The target is Orphan protein.

Target sequence: MKKTFALTHPKKAVPRIVESVKSEVKKYIKRERNKQLPSGVDFWDFDCKFGHTEQEAKVIHLKEINKCIDEAEKLELTSFYLEILVKDGIRTKKPLDGLFEDE

Starting minibinder: SIDAVADAGFDLALALFKLADDDDEEMDQMIKQMEDEFFEQLMKIDAEAKGISPEELEKKLKELLEQHQAKSEKMLKLILERKAAKANQ

The predicted pose of the binder on its target:
């Protein structure tokens, strides 16, 4: 996901929009985590970026997303950029040919 | 008021969105479309509010909210049916 989220709407209050954005992000993350794992991948992990614009976006931890959204609301931004890119997750390195699929 | 109707319409759509299965993208799209249609109609009513009586405005808002509530009830039934079908797998 690479998306600029609007925080303003003519008929939706800003706290309501924040609530909706957080719910959308939560569903996206859960949906991506639950996708079938290819061979050699132990779990789905994420690279995240947040900024006032795409150009100013900085790396953040997945757990910081809701805090960043709350900060954007507090700063009264009209929009913000959020990037959530799925990547392969590897838990333990063993000398086995890893053919196990995690469920 | 227009603001009260906006809040009510938002709350119904968000409650359904949270209730729907997280992996049911089709249901999420249907709920978002229902919400978008609600706010599109609300903004049309808001744009004409100056040219109609307060009584006519209240009737239009009540009708819009009732239509949205009816759609929300249908969505709720669909969500519950999909949850039940998934539980049988």
């Amino acid at each position: 996901m690479k998306k600029t989220f609007a925080l303003t709407h003519p008929k939706k209050a800003v706290p309501r929009i924040v609530e909706s954005v957080k719910s959308e992000v939560k569903k996206y993350i859960k949906r991506e985590r639950n996708k079938q794992l290819p061979s050699g991948v132990d779990f789905w992990d994420f690279d995240c970026k947040f900024g006032h614009t795409e150009q100013e976006a900085k790396v953040i931890h997945l757990k910081e997303i809701n805090k960043c959204i709350d900060e954007a609301e507090k700063l009264e931004l009209t929009s913000f950029y959020l990037e959530i890119l799925v990547k392969d997750g590897i838990r333990t390195k063993k000398p086995l040919d890893g053919l196990f699929e995690d469920e | 008021s227009i603001d009260a109707v906006a809040d009510a319409g938002f709350d119904l759509a968000l409650a359904l969105f949270k209730l729907a299965d997280d992996d049911d993208e089709e249901m999420d799209q249907m709920i978002k479309q229902m919400e978008d249609e609600f706010f599109e109609q609300l903004m049309k009513i808001d744009a004409e509010a100056k040219g109609i009586s307060p009584e006519e405005l209240e009737k239009k808002l009540k009708e819009l909210l009732e239509q949205h509530q009816a759609k929300s009830e249908k969505m709720l039934k669909l969500i519950l049916e999909r949850k039940a079908a998934k539980a049988n797998q």

Every structure and change in binding described here is predicted, not measured.

We begin with F17->L in the binder's first helix, where the phenylalanine lies against target residues S23, E24 and K27. The variant is predicted to bind worse than its parent, the starting design. Leucine keeps a backbone hydrogen bond to K27 but loses the packing, probably because it cannot cover the same surface. Binder E25 also loses its salt bridge to target R31.

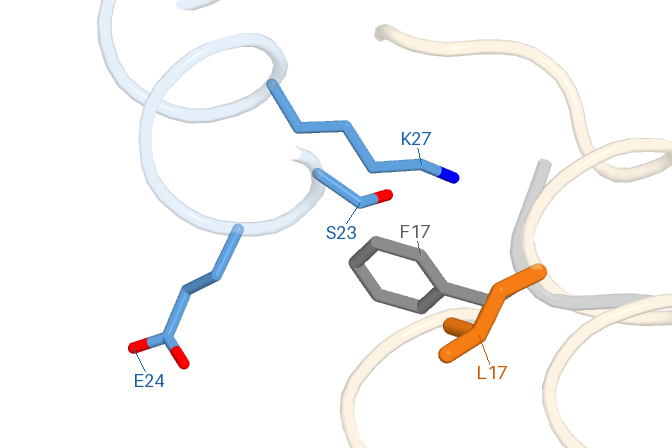
F17->L beside target S23, E24 and K27, with the old side chain gray, the new one orange and target residues blue. The close-ups each come from a single predicted structure, whose polar contacts are dashed; the text follows the consensus of the predictions, so the two can differ.

On the same helix, F10->W enlarges a ring that rests on target R16 and S20. This variant is predicted to bind worse. Its placement on the target is uncertain, so crowding by the larger ring is only a guess.

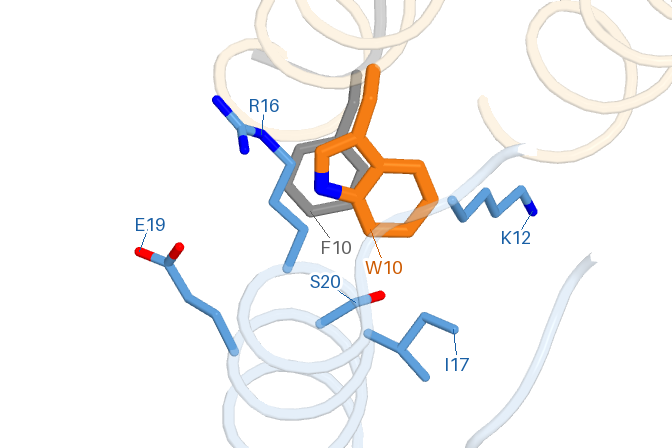
F10->W with target K12, R16, I17, E19 and S20.

D23->R reverses a charge in the loop after that helix, where the aspartate just grazes target R31. It is predicted to bind much worse. No reliable bound structure emerges, but repulsion between the new arginine and R31 is plausible.

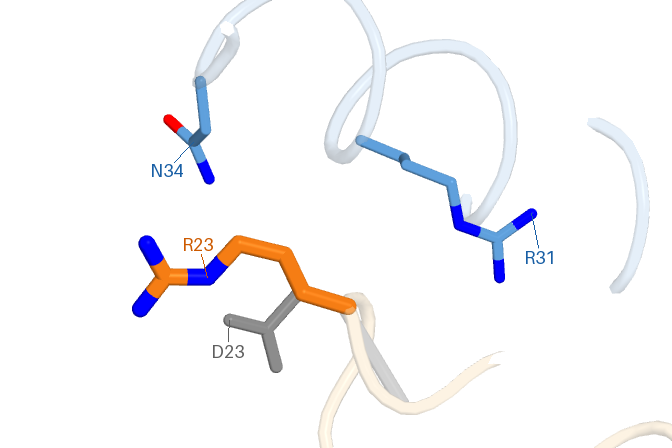
D23->R near target R31 and N34, with the variant overlaid on the parent's pose.

In the binder's second helix, F39->H alters a ring nestled against target H9, K11 and K12. The result is predicted to bind far worse. Its contacts cannot be assigned with confidence, though the smaller, more polar histidine may be a poor cover for this target loop.

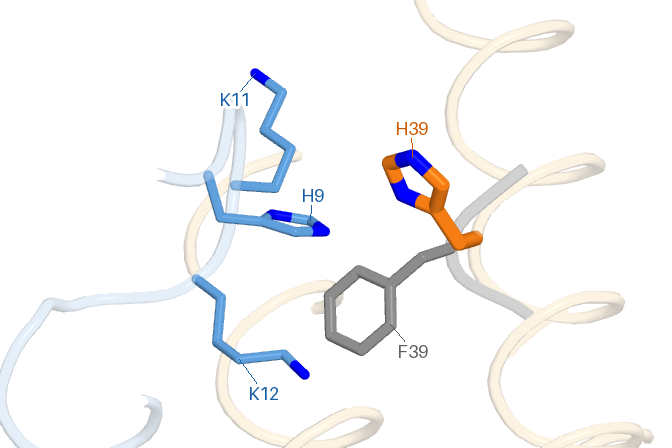
F39->H beside target H9, K11 and K12.

F17->K puts a flexible, positive side chain where the binder's ring meets target S23, E24 and K27. It is predicted to bind worse. As with leucine, the backbone hydrogen bond survives, while the packing and binder E25's salt bridge to target R31 disappear. Lysine forms no salt bridge with target E24, so apparently nothing makes up for the ring.

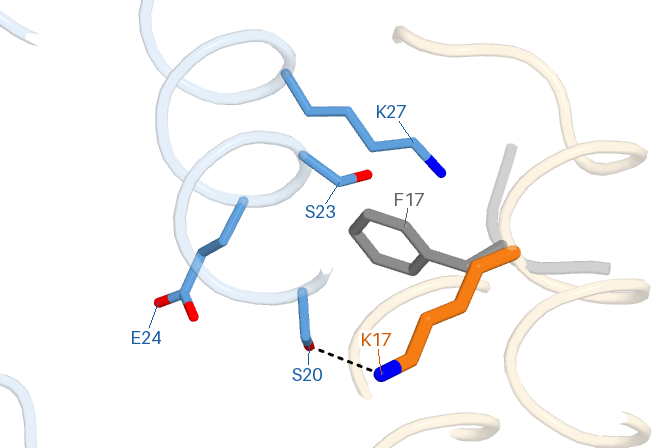
F17->K with target S20, S23, E24 and K27.

L14->K replaces a first-helix leucine that touches target E19. The variant is predicted to bind much worse. Lysine could in principle pair with that glutamate, but no dependable arrangement is found. The position may need a nonpolar surface more than an opposite charge.

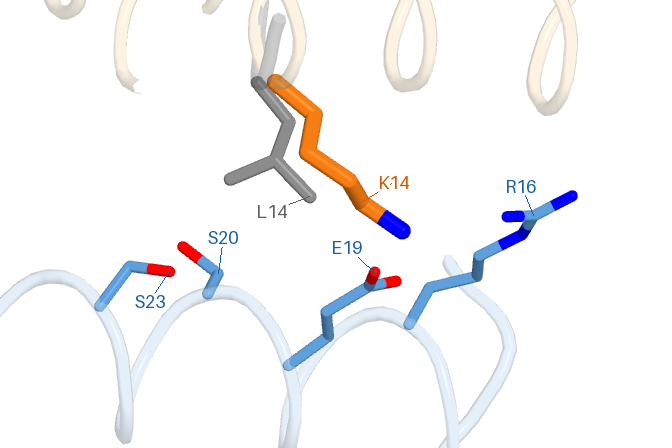
L14->K overlaid on the parent's pose, with target R16, E19, S20 and S23.

With F17->R, arginine takes the place of the ring lying along target S23, E24 and K27. This is predicted to bind far worse. The modelled complex is too uncertain to interpret, but a flat, charged group seems no substitute for an aromatic one, perhaps especially beside the positive K27.

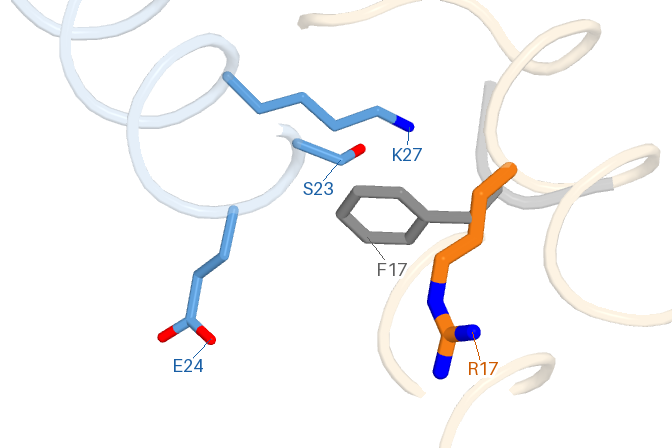
F17->R beside target S23, E24 and K27.

L14->F exchanges the leucine next to target E19 for an aromatic residue. The variant is predicted to bind better and becomes the parent. The ring keeps the E19 contact and extends to target S20 and S23, and this broader coverage of the target helix probably explains the gain. Elsewhere, binder D7 settles against target R16, while binder K18 gives up its salt bridge to E19.

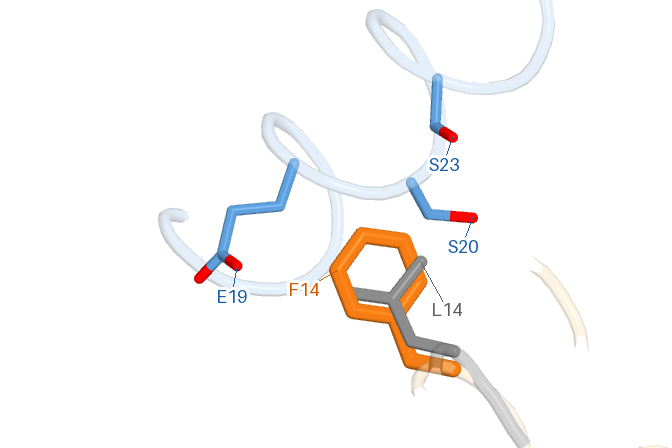
L14->F with target E19, S20 and S23.

On this new parent, F17->K again removes the ring that contacts target S23, E24 and K27. Here it is predicted to bind much worse. No trustworthy placement results, which suggests that the binder's new F14 cannot stand in for F17.

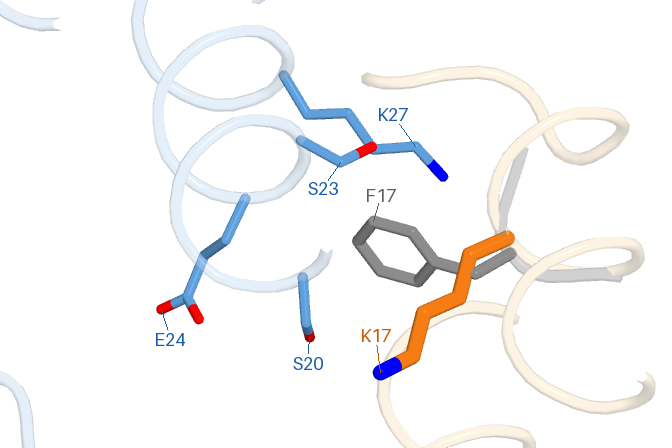
F17->K overlaid on the parent's pose, beside target S20, S23, E24 and K27.

F17->P changes the same residue, which offers a backbone hydrogen bond to target K27 as well as its packing. The variant is predicted to bind far worse. Its contacts are unresolved, but proline lacks both an aromatic surface and a backbone NH, and it may distort the binder's helix.

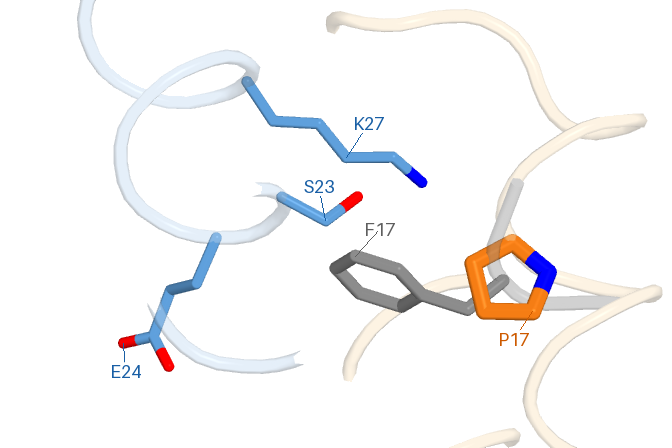
F17->P overlaid on the parent's pose, with target S23, E24 and K27.

In the binder's loop, D23->E lengthens an acidic side chain that has no consistent target contact in this parent. It is predicted to bind better and is carried forward with F14. The glutamate lies against target R31 and hydrogen-bonds to target N34. The extra carbon probably supplies reach while preserving a charge that suits this basic patch.

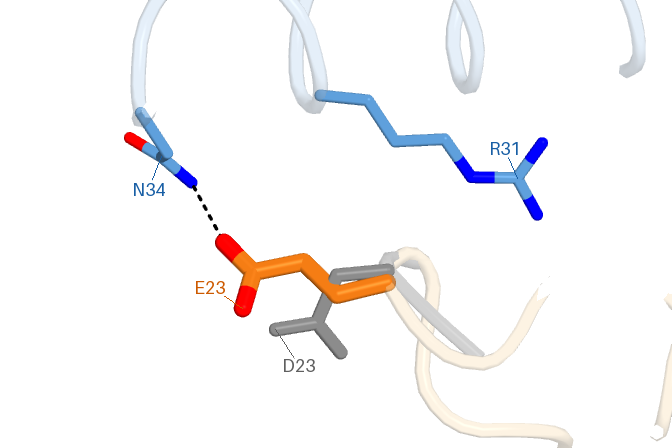
D23->E beside target R31 and N34.

With F14 and E23 in place, F17->L again trims the side chain facing target S23, E24 and K27. This variant is predicted to bind much worse. It cannot be positioned reliably, so the retained mutations do not appear to lessen the need for this ring.

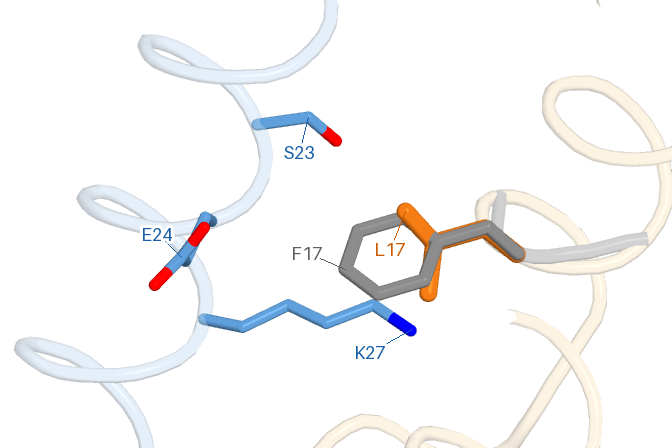
F17->L overlaid on the parent's pose, near target S23, E24 and K27.

D22->P replaces a loop aspartate that touches target K27 and K30, forms a salt bridge with K30 and makes a backbone hydrogen bond to target R31. It is predicted to bind far worse. The new geometry is uncertain, but proline removes the charge and restricts the backbone, and either could upset the loop's fit.

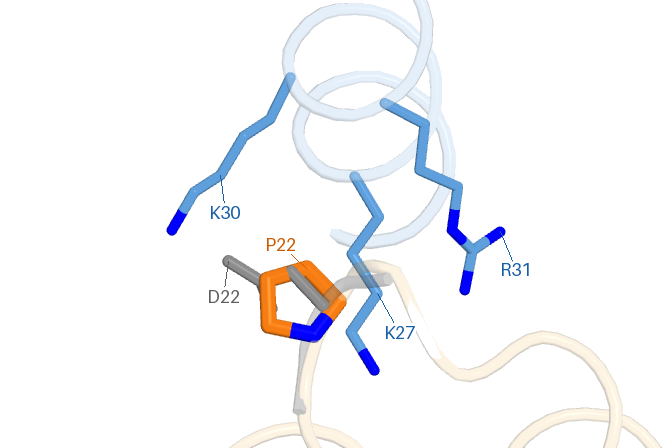
D22->P overlaid on the parent's pose, with target K27, K30 and R31.

In the second helix, M43->F substitutes a rigid ring for a methionine resting on target P10. The variant is predicted to bind much worse. Phenylalanine keeps P10 and adds target H9, yet binder D7 loses both its packing and its salt bridge with target R16. The ring may shift the binder, gaining a local contact at a greater cost elsewhere.

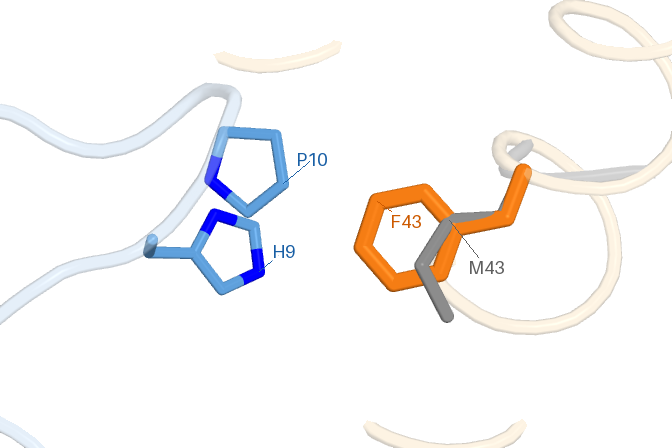
M43->F beside target H9 and P10, with the parent overlaid on the variant's pose.

D7->N neutralizes the first-helix aspartate that leans on target R16 and forms a salt bridge with it. This is predicted to bind better, and N7 joins the parent. Asparagine stays against R16, with a hydrogen bond in place of the salt bridge. The contacts alone do not explain the gain, though binder D11 also pairs with R16 and may make another charge unnecessary.

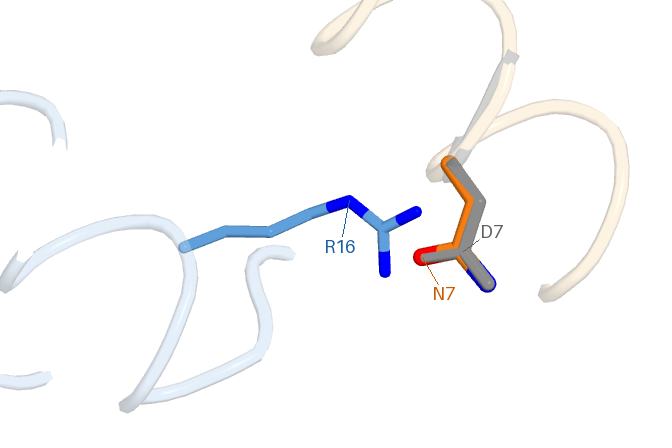
D7->N with target R16.

D21->W places a bulky aromatic residue in the binder's loop, where the aspartate only brushes target K27. It is predicted to bind far worse. Tryptophan finds no lasting partner, and distant contacts change. Binder D3 gains a salt bridge to target K11, and binder F10 meets target K11 and K12, but binder I2 leaves K11 and binder N7 leaves target R16. The mutation seems to reposition the first helix unfavorably.

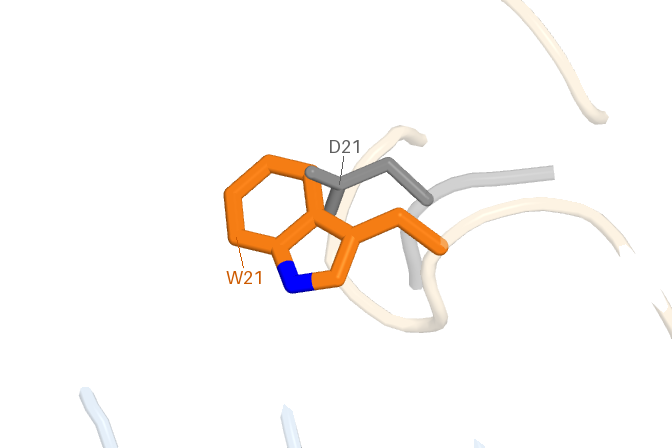
D21->W, with no target residue near enough to be drawn.

F39->L puts a smaller nonpolar residue where the second helix meets target H9, K11 and K12. The variant is predicted to bind worse. Leucine retains only H9. Binder F10 picks up K11 and K12 but loses target S20, and binder F14 loses target S23. Together with the histidine result, this suggests that position 39 needs both breadth and nonpolar character.

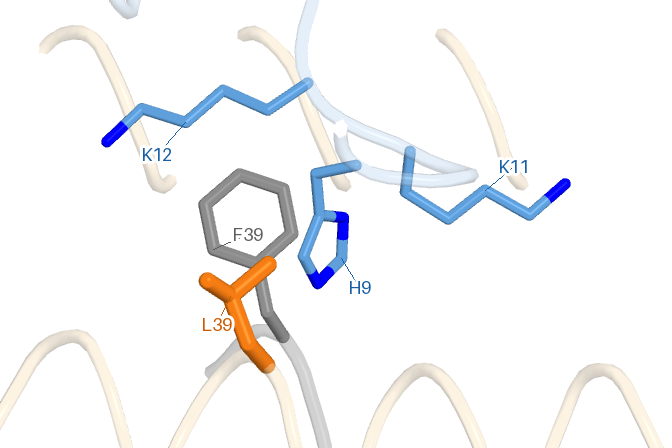
F39->L beside target H9, K11 and K12.

The best design combines L14->F, D23->E and D7->N. It is predicted to bind far better than the starting minibinder, and its interface is modelled with confidence.

Final sequence: SIDAVANAGFDLAFALFKLADDEDEEMDQMIKQMEDEFFEQLMKIDAEAKGISPEELEKKLKELLEQHQAKSEKMLKLILERKAAKANQ

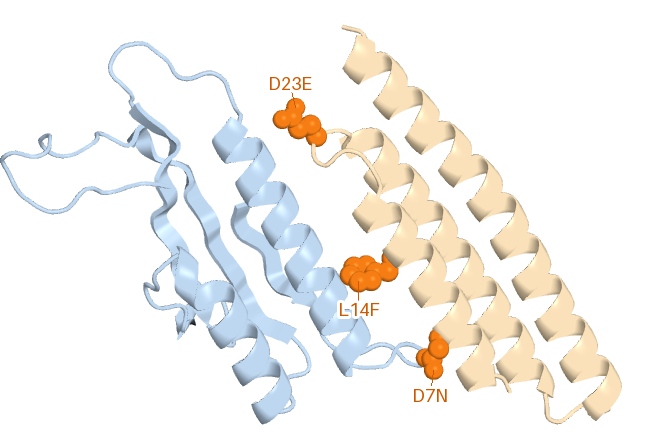
The final complex, with the target pale blue, the binder pale orange and side chains that differ from the start as orange spheres.

Against this target, the predictions favor phenylalanine surfaces flanked by acidic and polar residues. Binder F10, F14 and F17 cover the target helix from R16 to K27. Binder F39 covers the target loop from H9 to K12, supported by the nonpolar I2, L42 and M43.

Around them, the binder's acids meet the target's bases: D11 pairs with R16, D22 with K30, E25 with R31, D28 with K27 and R31, E35 with K12, and D46 with K11. Binder position 23 favors glutamate, which is long enough to reach target N34, while position 7 does better with neutral, hydrogen-bonding asparagine than with aspartate.

The predictions argue against giving up the binder's phenylalanine at 17 or 39, adding positive charge at 14, 17 or 23, and placing proline at 17 or 22. Extra bulk is favored only selectively: phenylalanine suits position 14, but tryptophan at 10 or 21 and phenylalanine at 43 are all predicted to weaken binding.